Substitutions in a minibinder against an Acidisoma DUF6878 protein

The target was a DUF6878 domain-containing protein from Acidisoma, possibly a single domain of it.

Target sequence: MQDNQLSIIEANHARFDRLSAELLPLNKQAIFDALAAAGIEYVEVEFDGYGDEGSFQGIVAYKRDNQTVELPTCEIKLKTVNFATGSIEVKITTPGDATETMVSDFLEETHSGWEDGEGAFGQFTLTLADRSITLDYNERFIDSTHHDHAF

Starting binder sequence: MKEELRRMLRRLASFLSDEDVRELRRRLRQATDPEELAEVLEEAMRLIREDLSHLSPEEREALEDYWRYFEFLNGIRRPFFFFQ

Co-folded model of the target and the binder:
Amino acid sequence: MQDNQLSIIEANHARFDRLSAELLPLNKQAIFDALAAAGIEYVEVEFDGYGDEGSFQGIVAYKRDNQTVELPTCEIKLKTVNFATGSIEVKITTPGDATETMVSDFLEETHSGWEDGEGAFGQFTLTLADRSITLDYNERFIDSTHHDHAF
Amino acid sequence: MKEELRRMLRRLASFLSDEDVRELRRRLRQATDPEELAEVLEEAMRLIREDLSHLSPEEREALEDYWRYFEFLNGIRRPFFFFQ
Repeated sequence: MQDNQLSIIEANHARFDRLSAELLPLNKQAIFDALAAAGIEYVEVEFDGYGDEGSFQGIVAYKRDNQTVELPTCEIKLKTVNFATGSIEVKITTPGDATETMVSDFLEETHSGWEDGEGAFGQFTLTLADRSITLDYNERFIDSTHHDHAF
Repeated sequence: MKEELRRMLRRLASFLSDEDVRELRRRLRQATDPEELAEVLEEAMRLIREDLSHLSPEEREALEDYWRYFEFLNGIRRPFFFFQ
């Protein structure tokens, strides 16, 4: 790989990262607007990396008094970066799919490898009152207790 | 290699459906050896290639450059005997 070719490739990677970061607040707003329109007060997204398999366990939305409701299935428009050109494109998706993708990106950015080894677990909470996203992240480790017996 | 594949999927997501990206991420999380990792990569490339007619020449060139960059960084060599 030639040095100036590598430099161009790295500039494209930096462009993608920069533009994606600029779009995140707009995409977050689109997601929260859709959740608000459905009367949702908060959303929980659980994950568990146990056994090196890693999975998102589910996404659950809540109304007042902690009543569960289904996520809206309406179409929302998100803005994405075309990696090849740097153009901003529109992607049609659902609030549930968009939420899972967004928190998956957060999890991978903050705790890459969360599914490896003993696996981490936790949940994201999207709170409509202040439009915050919080992460409860728990690491597992192996501990042992020794016992001897004689008969 | 696993971390590089995660970054690749995030950057290539604009060429894939949400469903495909989620499935590829799930398979990547479950992959435990180099052969399983290679299978995830091959599937990602297959999905992008399914409709190359919708990619501009510029998009194709950039994707090929990114693919070669990924191979270069990870030292990946592919047997061509079964996929040519």

All structures and binding outcomes were computed predictions, not measurements.

Step 1 changed Phe15 to Leu in the binder's first helix, where the ring had rested against target Asn82. This appeared to leave predicted affinity lower, and the starting design remained the working design. The variant could not be placed reliably on the target, suggesting that leucine was a poor substitute for a broad aromatic ring.

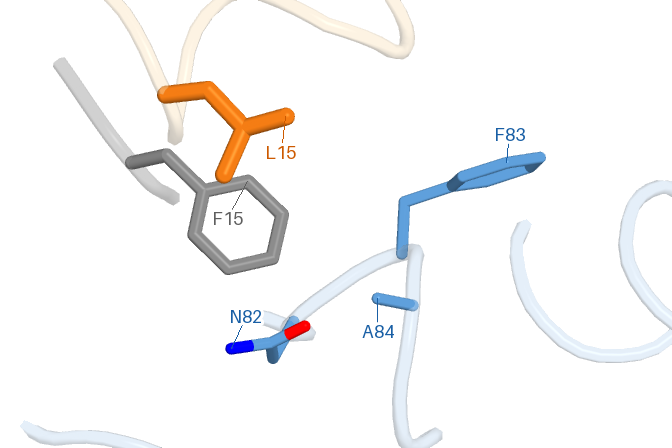
Phe15 to Leu near target Asn82, Phe83 and Ala84, with the old side chain gray, the new one orange and target residues blue. The close-ups each come from a single predicted structure, whose polar contacts are dashed; the text goes by what most predictions agree on, which may be fewer bonds.

Step 2 combined Arg11 to Lys, Phe15 to Tyr and Ala62 to Leu. Arg11 had contacted target His13, Phe16, Asp17 and Phe83, Phe15 target Asn82, and Ala62 target Ala84. The modelled complex seemed just as tightly bound, and the set was dropped. Lys11 and Leu62 preserved the old contacts, while Tyr15 added hydrogen bonds along target residues 82 to 84 without evident net benefit.

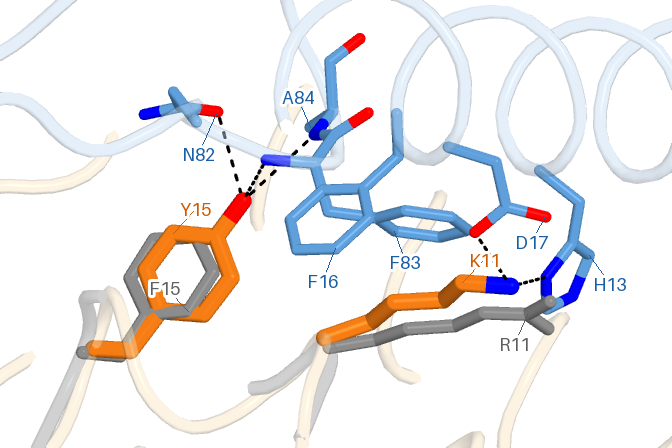
Arg11 to Lys and Phe15 to Tyr near target His13, Asp17, Asn82 and Phe83.

Step 3 changed Asp18 to Asn in helix 2. The aspartate had formed a salt bridge with target Lys91 and a hydrogen bond with target Thr93, close to the like-charged target Asp97. The variant was predicted to bind better and became the working design. Asn18 hydrogen-bonded to target Lys91 and the Ile92 backbone, and the binder's Ala13 backbone also engaged that lysine. The neutral amide probably relieved repulsion while preserving polar contact.

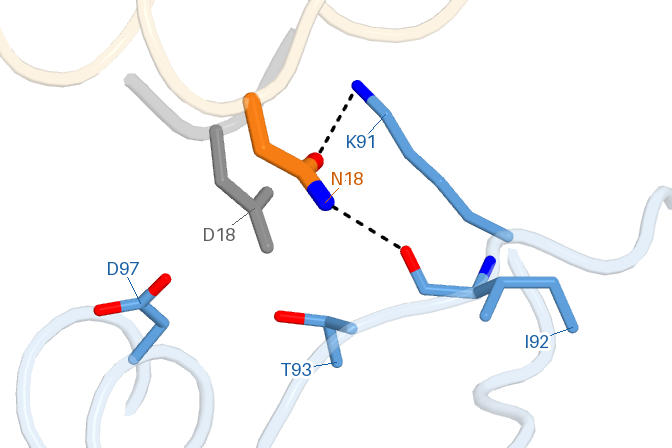
Asp18 to Asn near target Lys91, Ile92, Thr93 and Asp97.

Step 4 changed Glu59 to Leu in helix 4. The glutamate had hydrogen-bonded to target Asn82 and lain against target Ala84, near the acidic target Glu89. In silico, affinity declined sharply, and the substitution was rejected. No dependable binding arrangement emerged, so the hydrogen bond may have mattered more than the nearby like charge.

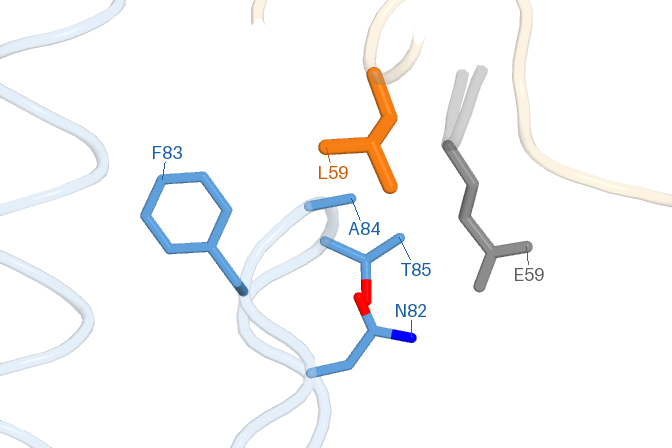
Glu59 to Leu, overlaid on the earlier design's pose, near target Asn82 and Ala84.

Step 5 combined Glu3 to His, Arg6 to Phe and Ser14 to Asn in helix 1. Glu3 had grazed target Ser112, Arg6 had paired with target Glu108 and Glu115, and Ser14 had lain loosely beside target Val81, Glu89 and their neighbours. The predicted effect on binding was an improvement, and all three were carried forward. His3 settled against target Ser112 and Phe6 against target Glu108, while Asn14 hydrogen-bonded to target Thr80, Glu89 and the Val81 backbone. These contacts plausibly outweighed the lost salt bridges, though no substitution could be credited alone.

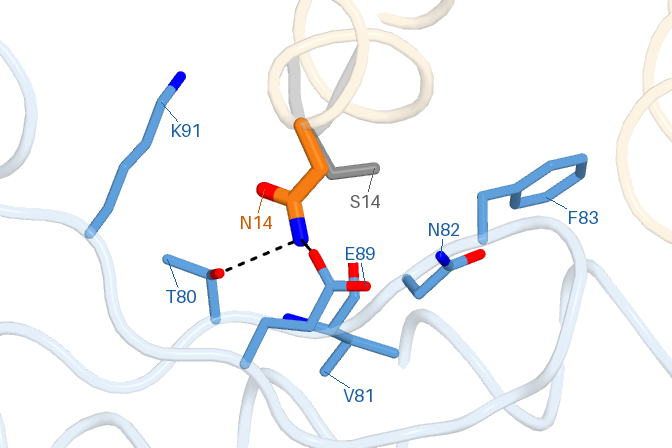
Ser14 to Asn near target Thr80, Val81 and Glu89.

Step 6 changed Thr32 to Ser in a binder loop lying against target Asp52 and Glu53. Predicted affinity seemed to stay where it was, and threonine was retained. Ser32 only brushed target Asp52, suggesting that the methyl group contributed little.

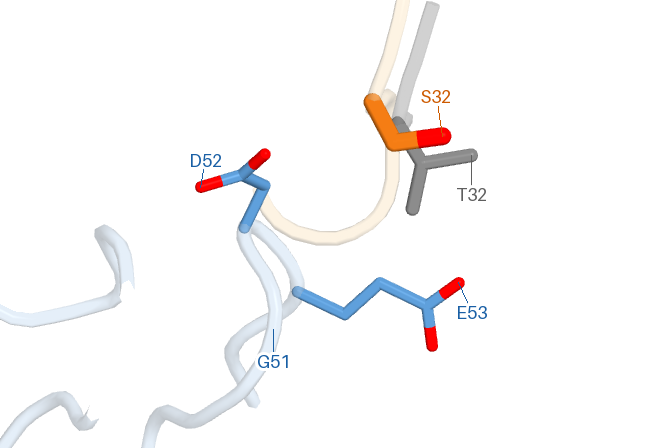
Thr32 to Ser near target Asp52 and Glu53.

Step 7 combined Arg10 to Asn, Asn18 to Tyr and Arg25 to Ser. Arg10 had paired with target Asp105 and Glu109, Asn18 had bonded to target Lys91 and Ile92, and Arg25 to target Ser104 and Asp105. The modelled complex seemed far more loosely bound, and the set was discarded. Its arrangement was uncertain. Removing positive charge opposite an acidic helix, or crowding position 18, could have been responsible.

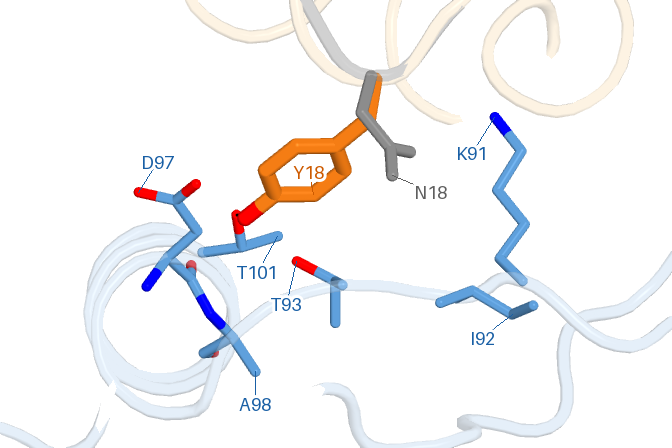
Asn18 to Tyr near target Lys91, Ile92 and Asp97.

Step 8 changed Ala13 to Ser in helix 1, where the backbone hydrogen-bonded to target Lys91. The variant was predicted to bind about as well and was not kept. The bond persisted, as expected of a main-chain contact.

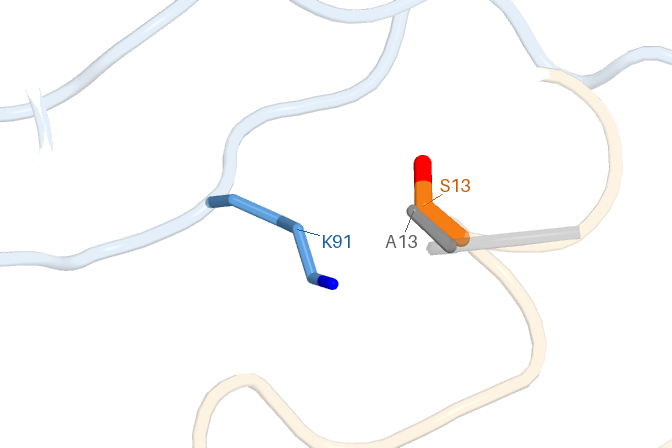
Ala13 to Ser near target Lys91.

Step 9 combined Arg29 to Tyr, Thr32 to Ser and Arg77 to Lys. Arg29 had contacted target Gly54, Phe56 and Trp114 and paired with target Glu100. Thr32 had met target Asp52 and Glu53, while Arg77 had no consistent partner. Computed affinity was on par with the working design, which stood. Tyr29 kept the backbone bond and aromatic packing, and a hydrogen bond to target Ser104 perhaps offset the lost salt bridge. Ser32 made only light contact, and Lys77 nothing lasting.

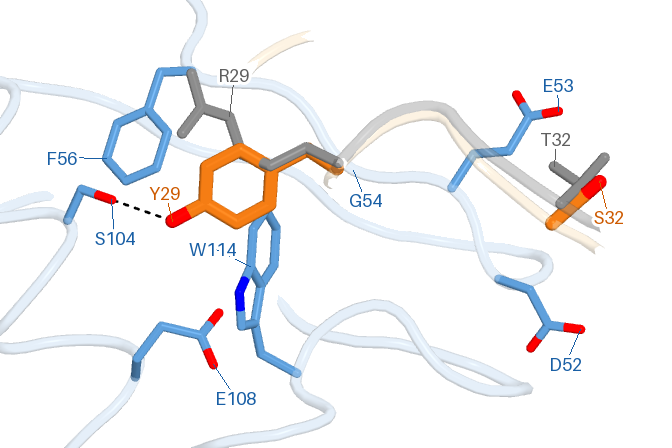
Arg29 to Tyr and Thr32 to Ser near target Asp52, Gly54, Phe56, Ser104 and Trp114.

Step 10 changed Asn14 to Asp, replacing the amide that bonded to target Thr80, Val81 and Glu89. The predicted effect was a large reduction in binding, so asparagine stayed. Of those bonds, only the one to Thr80 survived. The similarly sized carboxylate could not donate hydrogen bonds and was probably repelled by target Glu89.

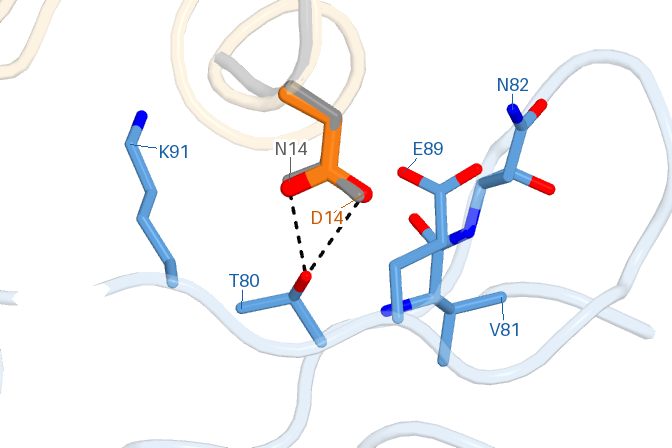
Asn14 to Asp near target Thr80, Val81 and Glu89.

Step 11 changed Arg7 to Gln at a helix 1 position without sustained target contact. This appeared to leave predicted affinity higher, and the variant became the working design. Gln7 found no partner either, but binder His3 met target Glu108, and binder Arg10 switched its salt bridges from target Asp105 and Glu109 to Asp17. The contacts did not clearly explain the gain.

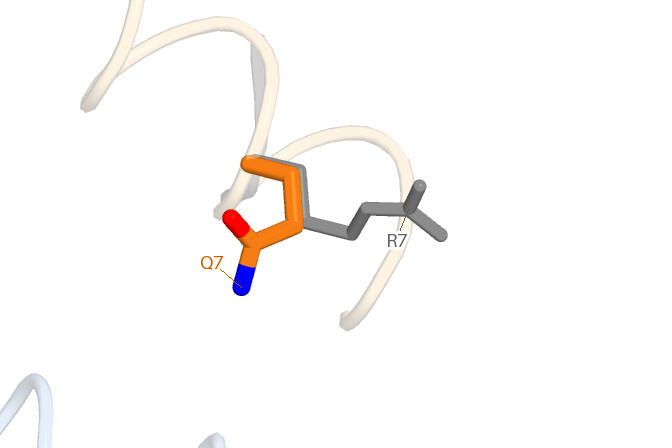
Arg7 to Gln, with no target residue close enough to be drawn.

Step 12 changed Val21 to Glu in helix 2, where valine had just reached target Lys91. The modelled complex seemed equally tightly bound, and valine was retained. Glu21 formed a salt bridge with that lysine, perhaps cancelled by lost hydrogen bonds from binder Ala13 to target Lys91 and from binder Arg25 to target Ser104.

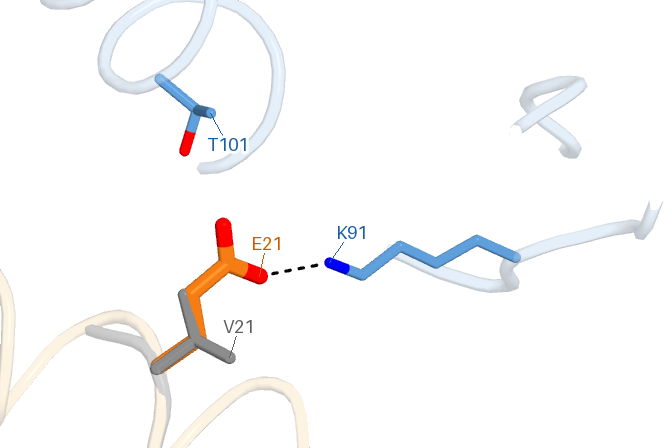
Val21 to Glu near target Lys91 and Thr101.

Step 13 revisited Thr32 to Ser, with threonine still against target Asp52 and Glu53. The variant was predicted to bind about as well and was set aside. Serine preserved both contacts this time, consistent with a tolerant position.

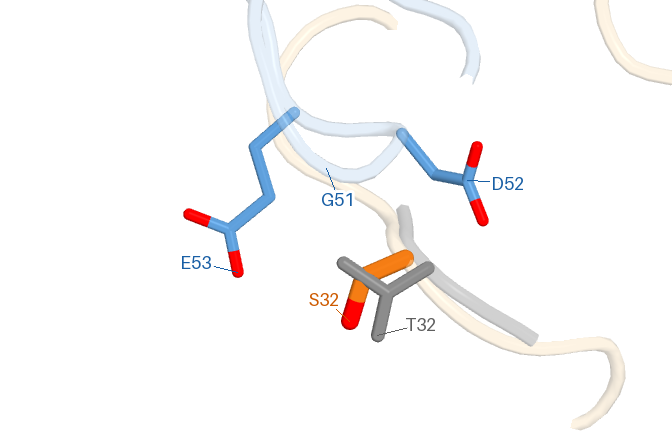
Thr32 to Ser beside target Gly51, Asp52 and Glu53.

Step 14 combined Arg10 to Tyr, Arg29 to Gln and Tyr69 to Leu. Arg10 had contacted target Phe16, Asp17 and Asp105, Arg29 target Gly54, Phe56, Glu100 and Trp114, and Tyr69, in helix 4, target Met1, Leu6, Ile9 and His13. In silico, affinity fell steeply, and the set was rejected. The salt bridges to target Asp17 and Glu100 disappeared, Gln29 lost target Trp114, and Leu69 reached only target Leu6 and Ile9. Reduced charge pairing and packing were both plausible causes but could not be separated.

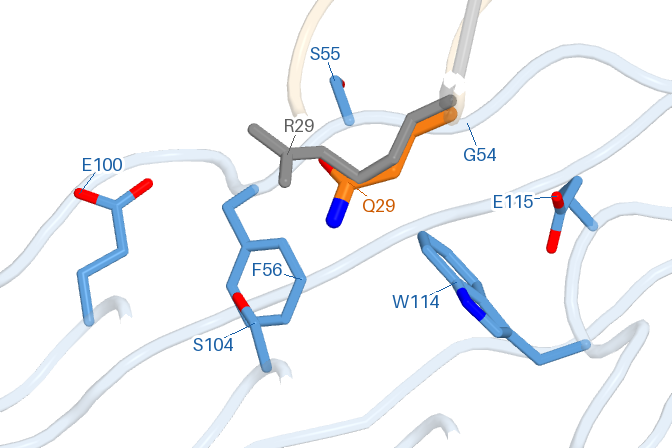
Arg29 to Gln near target Gly54, Phe56, Glu100 and Trp114.

Step 15 changed Asn14 to Glu, at the position bonded to target Thr80, Val81 and Glu89. The predicted effect was a large reduction in binding, and asparagine remained. Glu14 kept the bond to target Thr80 but lost the others and pressed against target Glu89. As with aspartate, repulsion and a missing donor were the likely causes.

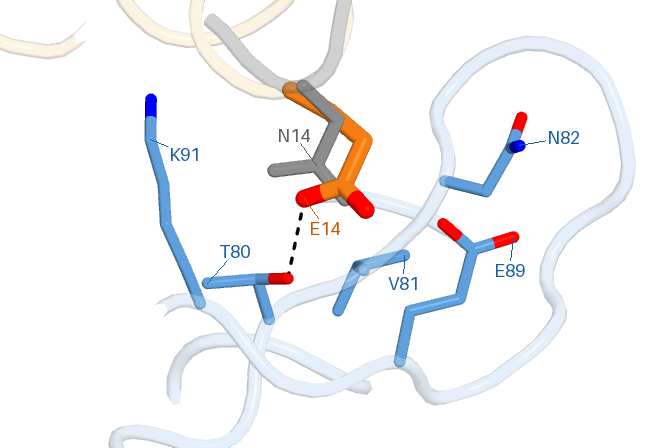
Asn14 to Glu near target Thr80, Val81 and Glu89.

Step 16 changed Tyr66 to Glu in helix 4, where the ring had lain against target His13 and Phe83. Predicted affinity appeared higher, and the substitution was carried forward. Glu66 hydrogen-bonded to target His13 while still touching Phe83. Binder Arg11 also bonded to that histidine, binder Arg10 regained target Asp105, and binder Phe15 shifted from target Asn82 to Phe83. A polar partner probably suited the histidine better than ring packing had.

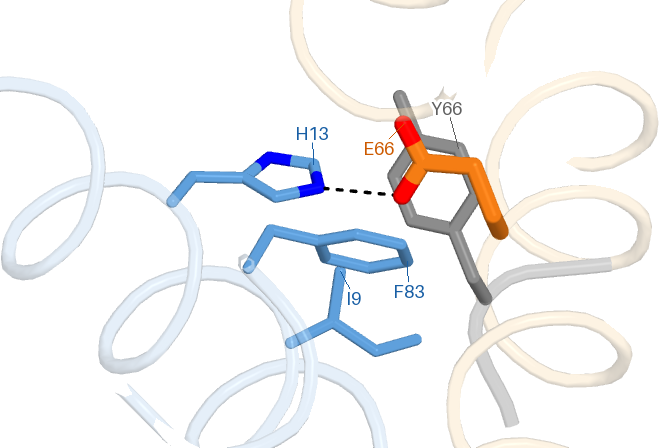
Tyr66 to Glu near target Ile9, His13 and Phe83.

Step 17 returned to Thr32 to Ser, in the loop against target Asp52 and Glu53. The modelled complex seemed just as tightly bound, and threonine stayed. Serine only skimmed target Asp52, again implying that this packing mattered little.

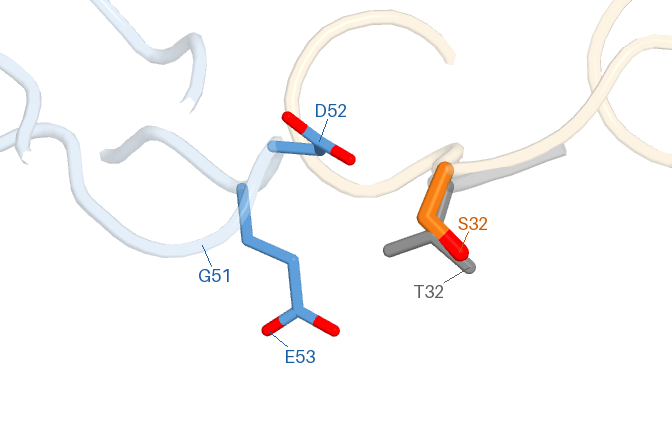
Thr32 to Ser next to target Asp52 and Glu53.

Step 18 repeated Ala13 to Ser, where the backbone bonded to target Lys91. The variant was predicted to bind about as well and was not adopted. The bond held, and binder Phe15 lost contact with target Phe83 at no evident cost.

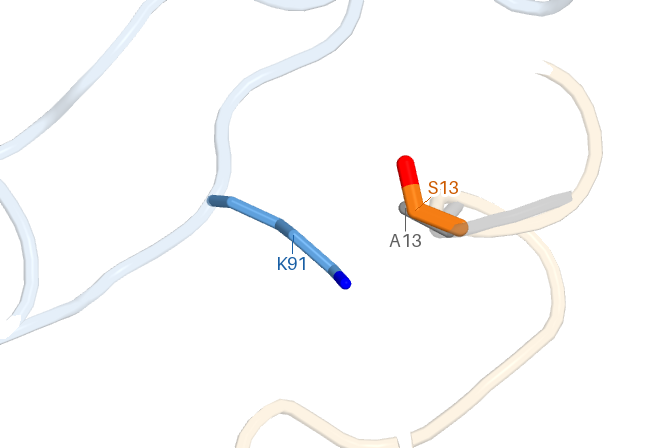
Ala13 to Ser beside target Lys91.

The best design was that of step 16, carrying Glu3 to His, Arg6 to Phe, Arg7 to Gln, Ser14 to Asn, Asp18 to Asn and Tyr66 to Glu. Its interface was confidently modelled, and it was predicted to bind far better than the starting design.

Final binder sequence: MKHELFQMLRRLANFLSNEDVRELRRRLRQATDPEELAEVLEEAMRLIREDLSHLSPEEREALEDEWRYFEFLNGIRRPFFFFQ

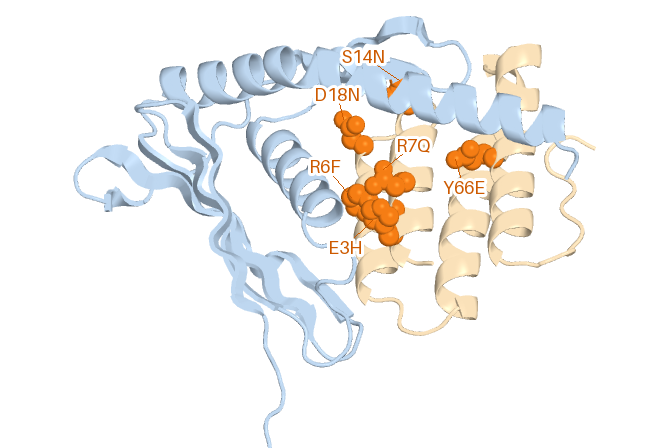
The final complex, with the target pale blue, the binder pale orange and side chains differing from the start as orange spheres.

Overall, the predictions favored neutral amides at binder positions 14 and 18, bonding to the target strands around Val81, Glu89 and Lys91. They favored an aromatic ring at 15 and glutamates at 59 and 66, which bonded to target Asn82 and His13. Arginines at 10, 22, 25 and 29 paired with target Asp97, Glu100 and Asp105, while Tyr69 covered the target's N-terminal helix, although none of these was tested alone. Binder positions 13, 21 and 32 tolerated the changes tried. The predictions disfavored acids at 14, leucine at 15 or 59, and combinations that removed several interface arginines at once.